Engineer: The site on our target, a DUF1904 domain-containing protein from unclassified Gammaproteobacteria, is a helical surface where hydrophobic side chains lie among charged and polar ones. A binder has to cover the greasy parts without stranding the polar groups. Ours is a nanobody, numbered sequentially along its chain.

The target sequence is: MSKFIATIQQGHNADDLREHLAKGLQNIAIESFGKEAANSEVKWKVIPKSFAWTAGKPSRTSALICVVPEDLEFETRAKFMAQINDYWVGQTGANPNELLIFTLNNGY

The starting nanobody is: QVQLVESGGGLVQAGGSLRLSCAASRSDFSLYNMGWYRQAPGKQRELVADIFSDGDIFYADSVKGRFTIARDNAKNTAYLQMNSLKPEDTAVYYCNAWSPKGDTRNLWGQGTQVTVSS

Structure prediction before any mutation:
């Protein structure tokens, strides 16, 4: 099943939008992977400001870890990751250079 | 070609009301999640209200109880009723649409100015 882990820093716009963002992430997962993704949950981790670093210095980087079905075709995975990026950035106004998206195979 | 056209903005006194409309040119409108965003000068764009294709609704805390979002799928239109307006509501208001089922890109209107005078 699809599962999301969202790590954000204190004060990030996404923190006020959790239910809204979770709804949209679930919509994308259902479209990509079918009804079995309907129970996709988002686990939220909020860390203090400056507890994320990029290129050797404090950054505003957030991370989304998405558990996806095994053996996805490349195009399906890439489309899913692009949809997640476009949704998150569009809804939060976040800088796309401050968002990392990871996909992990189901059964890890 | 898909277009979103906002209307209904303008100048209003504090405590007044405005109703924004967002007309879409797509026949698959019912598949889209629709939202209203606003941006004041020097500020980041922020969500005002969102209505999903399944009817779920979200409001920003700053507008809860004052604004109401609705959609009319037969008319391909989303509405934002704005009551008890405050000077802090002054911004350009943008309509947004997206769908994971069809065109997955976020679609944005060009915006409509809302100005609330004290």
């Amino acid at each position: 099943m699809s599962k999301f882990i969202a790590t954000i820093q204190q004060g990030h716009n996404a923190d006020d939008l959790r239910e809204h963002l979770a709804k949209g992430l679930q919509n994308i997962a259902i479209e990509s992977f079918g009804k079995e993704a309907a129970n996709s949950e988002v686990k939220w981790k909020v860390i203090p400001k400056s507890f994320a670093w990029t290129a050797g210095k404090p950054s505003r980087t957030s991370a989304l870890i998405c558990v996806v079905p095994e053996d996805l075709e490349f195009e399906t995975r890439a489309k899913f990751m692009a949809q997640i990026n476009d949704y998150w950035v569009g809804q939060t106004g976040a800088n796309p250079n401050e968002l990392l998206i990871f996909t992990l195979n189901n059964g890890y | 070609q898909v277009q979103l056209v906002e209307s209904g903005g303008g100048l209003v006194q504090a405590g007044g009301s405005l109703r924004l409309s967002c007309a879409a040119s797509r026949s698959d409108f019912s598949l889209y999640n629709m939202g209203w965003y606003r941006q004041a000068p020097g500020k980041q764009r922020e969500l005002v209200a969102d209505i999903f294709s399944d009817g779920d609704i979200f409001y920003a805390d700053s507008v809860k109880g004052r604004f109401t979002i609705a959609r009319d799928n037969a008319k391909n239109t989303a509405y934002l009723q704005m009551n008890s307006l405050k000077p802090e509501d002054t911004a350009v208001y943008y309509c947004n649409a997206w769908s994971p089922k069809g065109d997955t890109r976020n679609l944005w209107g060009q915006g409509t100015q809302v100005t609330v005078s004290s």

Analyst: Every structure and binding outcome here is computed, and none is measured. Each variant is compared with the parent sequence, meaning the best design so far.

Engineer: True or false: swapping P to N at position 100, in CDR3, would outperform the parent sequence.

Analyst: False, it is predicted to underperform. The binder's P100 rests against the target's N27, I28 and E31, while the variant has no reliable placement on the target. Proline offers a nonpolar ring and restrains the backbone, and losing either could matter.

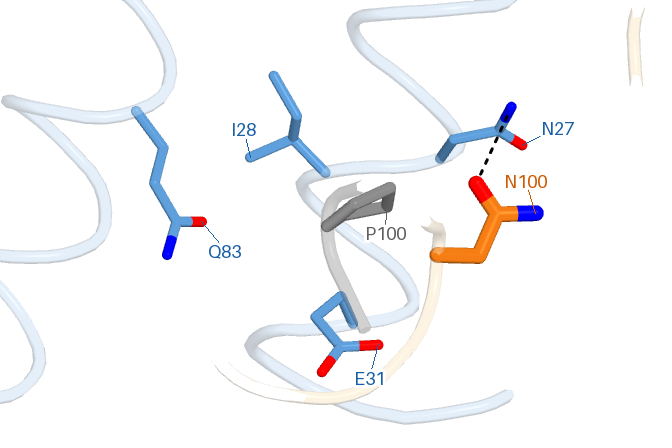
P to N at position 100, with the old side chain gray, the new one orange, and target residues N27, I28, E31 and Q83 blue. In every panel, a dashed line is a polar contact in that particular model; the text counts only contacts that most of the models share.

Engineer: Is D to R at position 56, in CDR2, likely to make the binder stickier?

Analyst: No, it is predicted to be far less sticky. The binder's D56 forms a salt bridge with the target's K23. The variant's binding arrangement is uncertain, but putting a positive charge beside that lysine probably turns attraction into repulsion.

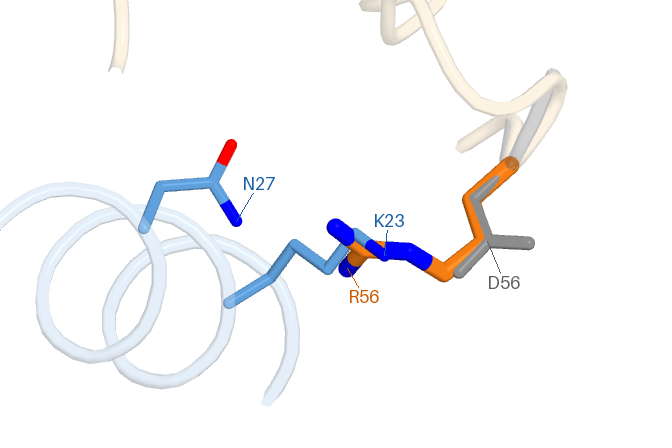
D to R at position 56, overlaid on the parent's pose, with target K23 and N27.

Engineer: Would W to F at position 98, in CDR3, help or hurt the interaction?

Analyst: It is predicted to help, and this variant becomes the parent sequence. Tryptophan touches the target's G24, N27, I28 and Y87. Phenylalanine keeps only I28 and Y87, while the binder's Q44 gains a hydrogen bond to the backbone of target G93. The smaller ring may fit the hydrophobic patch with less crowding.

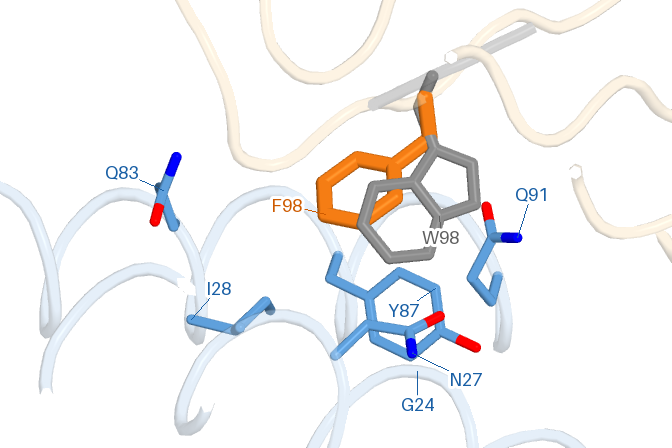
W to F at position 98, with target G24, N27, I28 and Y87.

Engineer: Rank P to H at position 100 against the parent sequence: which binds more strongly?

Analyst: The parent, by a wide predicted margin. Its proline meets target N27, I28 and E31, and its backbone there hydrogen-bonds to target Q83. Histidine yields no dependable complex, perhaps because a larger, polar ring fits poorly in that space.

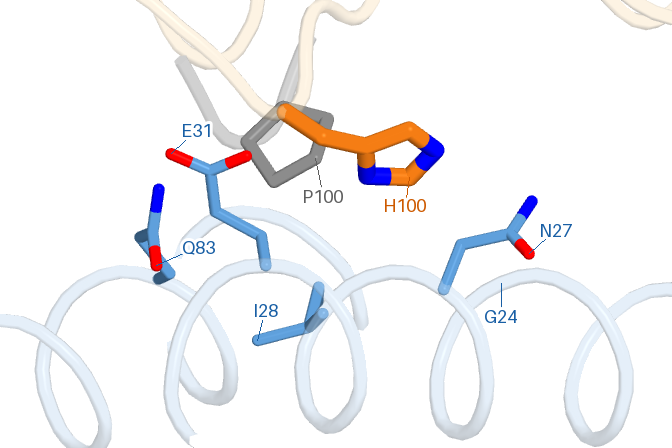
P to H at position 100, with target N27, I28, E31 and Q83.

Engineer: True or false: F to W at position 52, in CDR2, would beat the parent sequence.

Analyst: False, it is expected to fall far short. The binder's F52 lies against target H20, K23 and G24. Glycine leaves a shallow spot on a helix where a ring can settle, and tryptophan may be too large for it, though the variant cannot be placed with confidence.

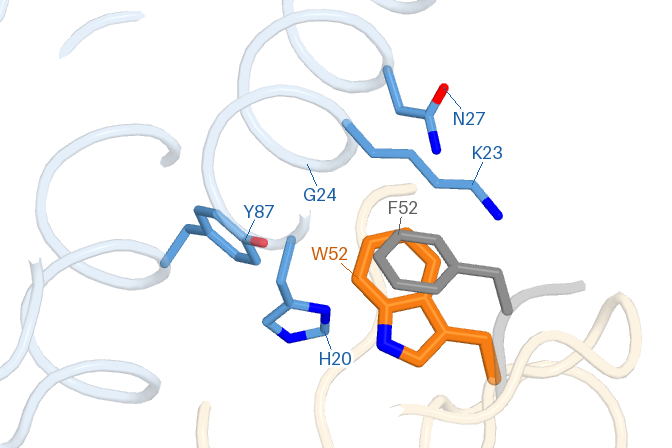
F to W at position 52, with target H20, K23 and G24.

Engineer: Is F to Y at position 58, also in CDR2, likely to make the binder stickier?

Analyst: No, predicted binding is much weaker. The binder's F58 covers target E19, H20 and K23. Tyrosine adds only a hydroxyl, yet no trustworthy bound structure emerges. That hydroxyl might lack room or a hydrogen-bond partner, but the contacts do not settle it.

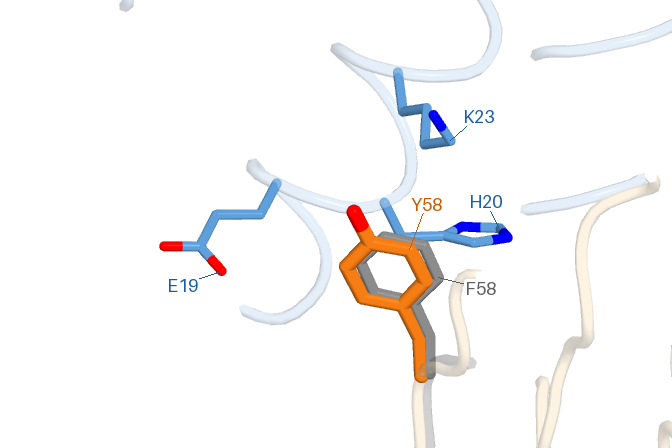
F to Y at position 58, with target E19, H20 and K23.

Engineer: Would N to Q at position 33, in CDR1, help or hurt?

Analyst: It helps in the prediction, and the swap is carried forward. Asparagine only grazes target N27. Glutamine hydrogen-bonds to target H20 and Y87 and also leans against Y87. Its extra methylene seems to bring the same amide chemistry within reach of partners.

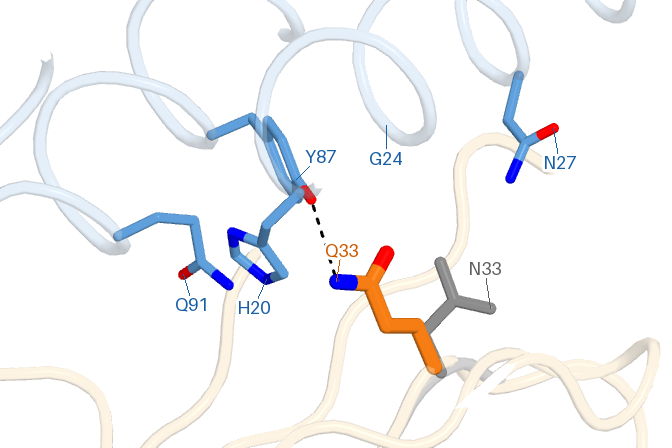
N to Q at position 33, with target H20, N27 and Y87.

Engineer: Which binds more strongly, the variant with K to L at position 101, in CDR3, or the parent sequence?

Analyst: The parent is predicted to be stronger. Leucine still touches target E31 but cannot make lysine's salt bridge to it. The backbone of binder N106 gains a hydrogen bond to target D86, while that of binder G102 loses its bond to target K79. The missing charge is the likeliest cost.

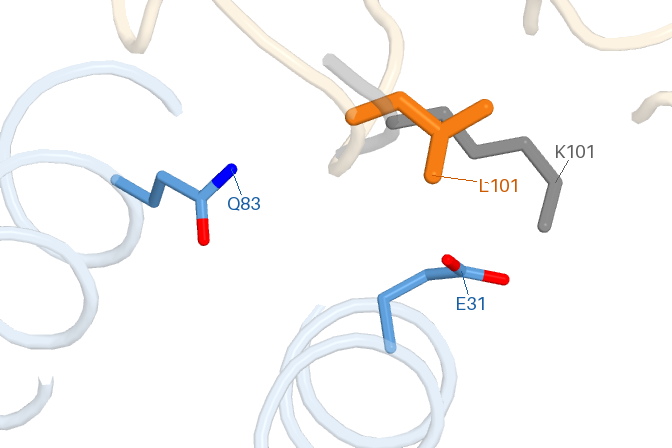
K to L at position 101, with target E31 and Q83.

Engineer: True or false: N to R at position 96, in CDR3, would outperform the parent sequence.

Analyst: False, its computed binding is weaker. Asparagine just brushes target Q91, whereas arginine hydrogen-bonds to the target's Q91 and D86 backbone and touches its G90. Binder F58 and R105 also gain contacts. However, binder R45 loses its hydrogen bond to the target's G90 backbone, and binder L47 and F52 come away from target L17 and G24, respectively. Accommodating arginine may disturb more than it adds.

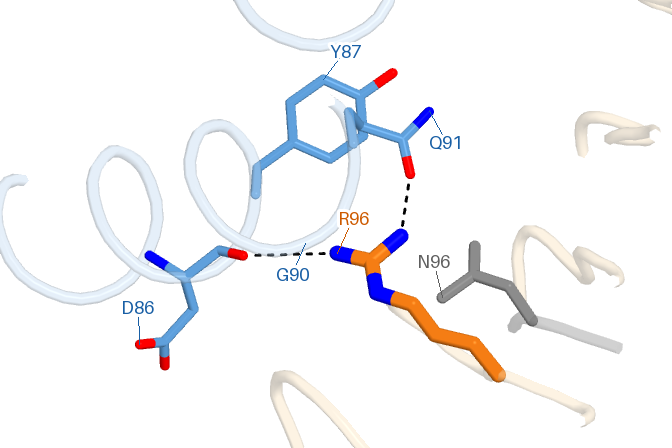
N to R at position 96, with target D86, G90 and Q91.

Engineer: Is N to G at position 106, in CDR3, likely to make the binder stickier?

Analyst: No, it is modelled as far less sticky. The asparagine sits against target D86 and hydrogen-bonds to that residue's backbone and to target Q91. Glycine holds no lasting contact. Binder T104 picks up target Q83 and D86, but binder Q33 and G102 lose their bonds to target H20 and K79. The amide appears to anchor this stretch of loop.

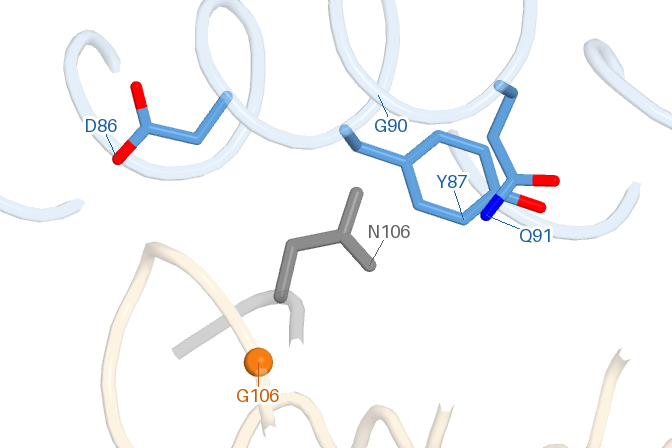
N to G at position 106, with target D86, Y87, G90 and Q91.

Engineer: Would P to V at position 100 help or hurt?

Analyst: It is predicted to hurt. Valine keeps proline's contacts with target I28 and E31 and the backbone bond to target Q83, so local contacts do not explain the drop. Elsewhere, binder F52 leaves target G24, and binder G102 loses its bond to target K79. With asparagine and histidine also faring worse, proline's shaping of the loop is a plausible common factor.

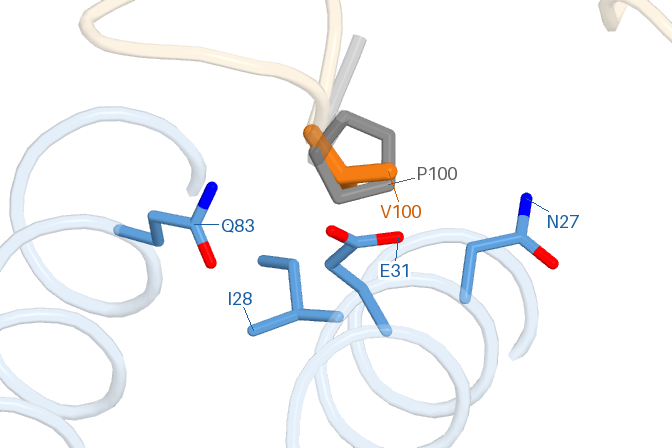
P to V at position 100, with target I28, E31 and Q83.

Engineer: Rank N to H at position 106 against the parent sequence.

Analyst: The parent is expected to bind more strongly. Histidine keeps the bond to the target's D86 backbone and spreads over its D86, Y87, G90 and Q91, but gives up the hydrogen bond to Q91. Binder F58 trades target E19 and K23 for L17, and binder F52 loses target G24. The bulkier ring may shift the binder at CDR2's expense.

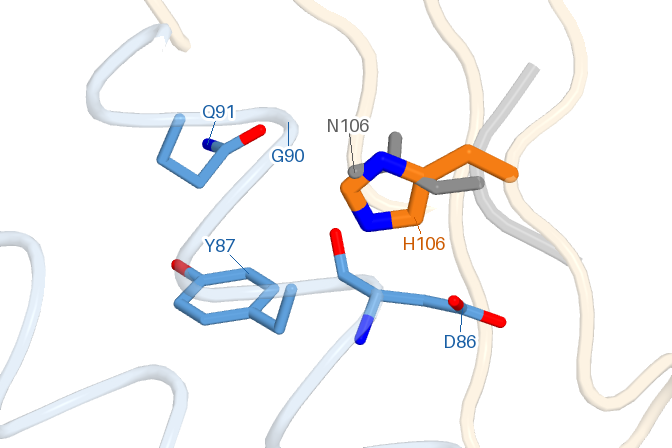
N to H at position 106, with target D86, Y87, G90 and Q91.

Engineer: True or false: F to L at position 52 would outperform the parent sequence.

Analyst: False, it is predicted to do far worse. Phenylalanine's fit against target H20, K23 and G24 gives way to an unresolved binding arrangement. Since tryptophan also fares badly, this spot seems to need a flat ring of a particular size, beyond simple hydrophobicity.

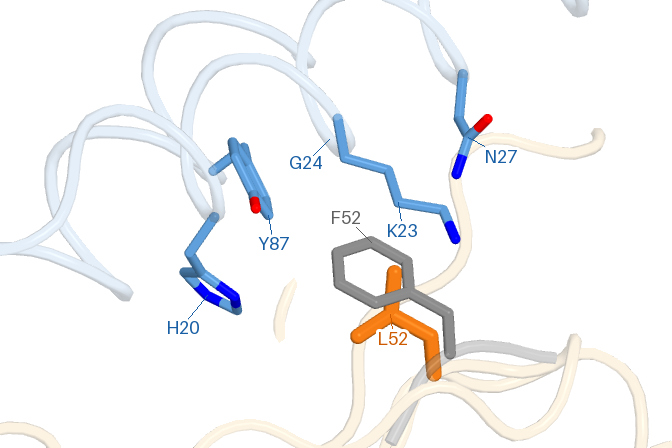
F to L at position 52, with target H20, K23 and G24.

Engineer: Is N to E at position 106 likely to make the binder stickier?

Analyst: No, expected binding drops sharply, and the variant has no convincing docked position. Asparagine can donate a hydrogen bond to the backbone of target D86, which a charged glutamate cannot. The acidic side chain of D86 may also repel it.

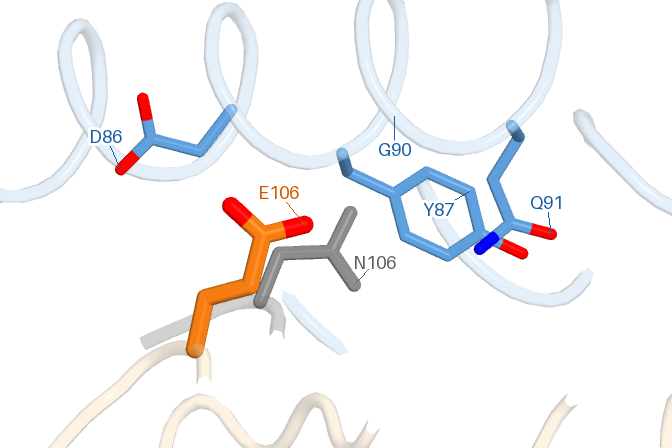
N to E at position 106, with target D86, Y87, G90 and Q91.

Engineer: Would G to K at position 102, in CDR3, help or hurt?

Analyst: Neither, really. Predicted binding is about the same, so the parent sequence stays. Glycine's backbone bond to target K79 disappears, and lysine finds no stable partner. Binder Q44, D103 and T104 gain contacts with target G93, Q83 and A82, respectively, while binder F52 and F58 lose target G24 and K23. The gains and losses may cancel.

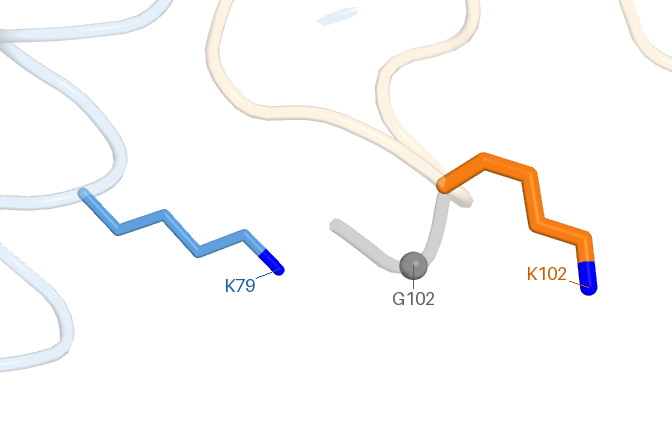
G to K at position 102, with target K79.

Engineer: Rank D to S at position 50, in CDR2, against the parent sequence.

Analyst: The variant appears stronger in the prediction and becomes the parent sequence. Serine keeps aspartate's hydrogen bond to target H20 without pressing against it. Binder Q33 switches its hydrogen bond from target H20 to Q91, binder Y37 gains a bond to the Q91 backbone, and binder N106 meets target G90. Binder W108 loses G90, and binder G102 its bond to target K79. A small, neutral hydroxyl may be cheaper to bury here than a carboxylate.

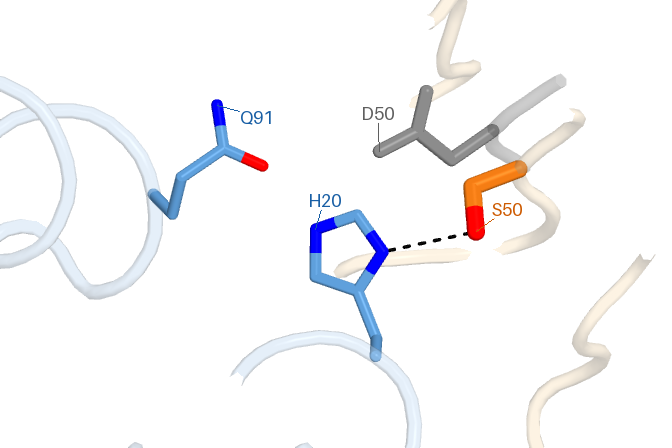
D to S at position 50, with target H20 and Q91.

Engineer: Which design comes out best overall?

Analyst: The one combining W to F at position 98, N to Q at position 33 and D to S at position 50. Its predicted binding is far better than the starting nanobody's, and its interface is modelled with confidence.

Its sequence is: QVQLVESGGGLVQAGGSLRLSCAASRSDFSLYQMGWYRQAPGKQRELVASIFSDGDIFYADSVKGRFTIARDNAKNTAYLQMNSLKPEDTAVYYCNAFSPKGDTRNLWGQGTQVTVSS

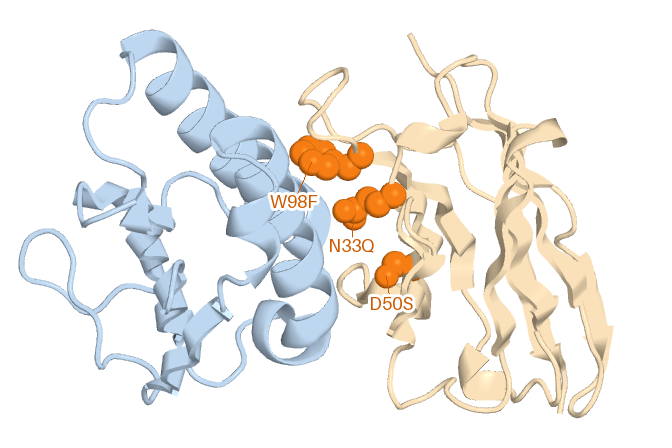
The whole final complex, with the target pale blue, the binder pale orange and the side chains that differ from the start as orange spheres.

Engineer: So what does this target want from a binder?

Analyst: The predictions favor phenylalanine at binder positions 52 and 58, over the target's H20 and K23, and at 98, against its I28 and Y87. They favor complementary charges, with binder D54 and D56 beside target K23 and binder K101 beside target E31, plus proline at 100. Neutral polar groups complete the interface: binder Q33 reaches target Y87 and Q91, binder S50 meets target H20, and binder N106 links the target's D86 backbone and Q91. The binder's framework residues Y37 and L47 also make contact, though like D54 they are untested by swaps.

The predictions argue against resizing the ring at 52, adding a hydroxyl at 58, reversing the charge at 56 or removing it at 101, placing arginine at 96, and replacing the binder's P100 or N106. They favor side chains that fit without dislodging their neighbors, even over ones that touch more of the target.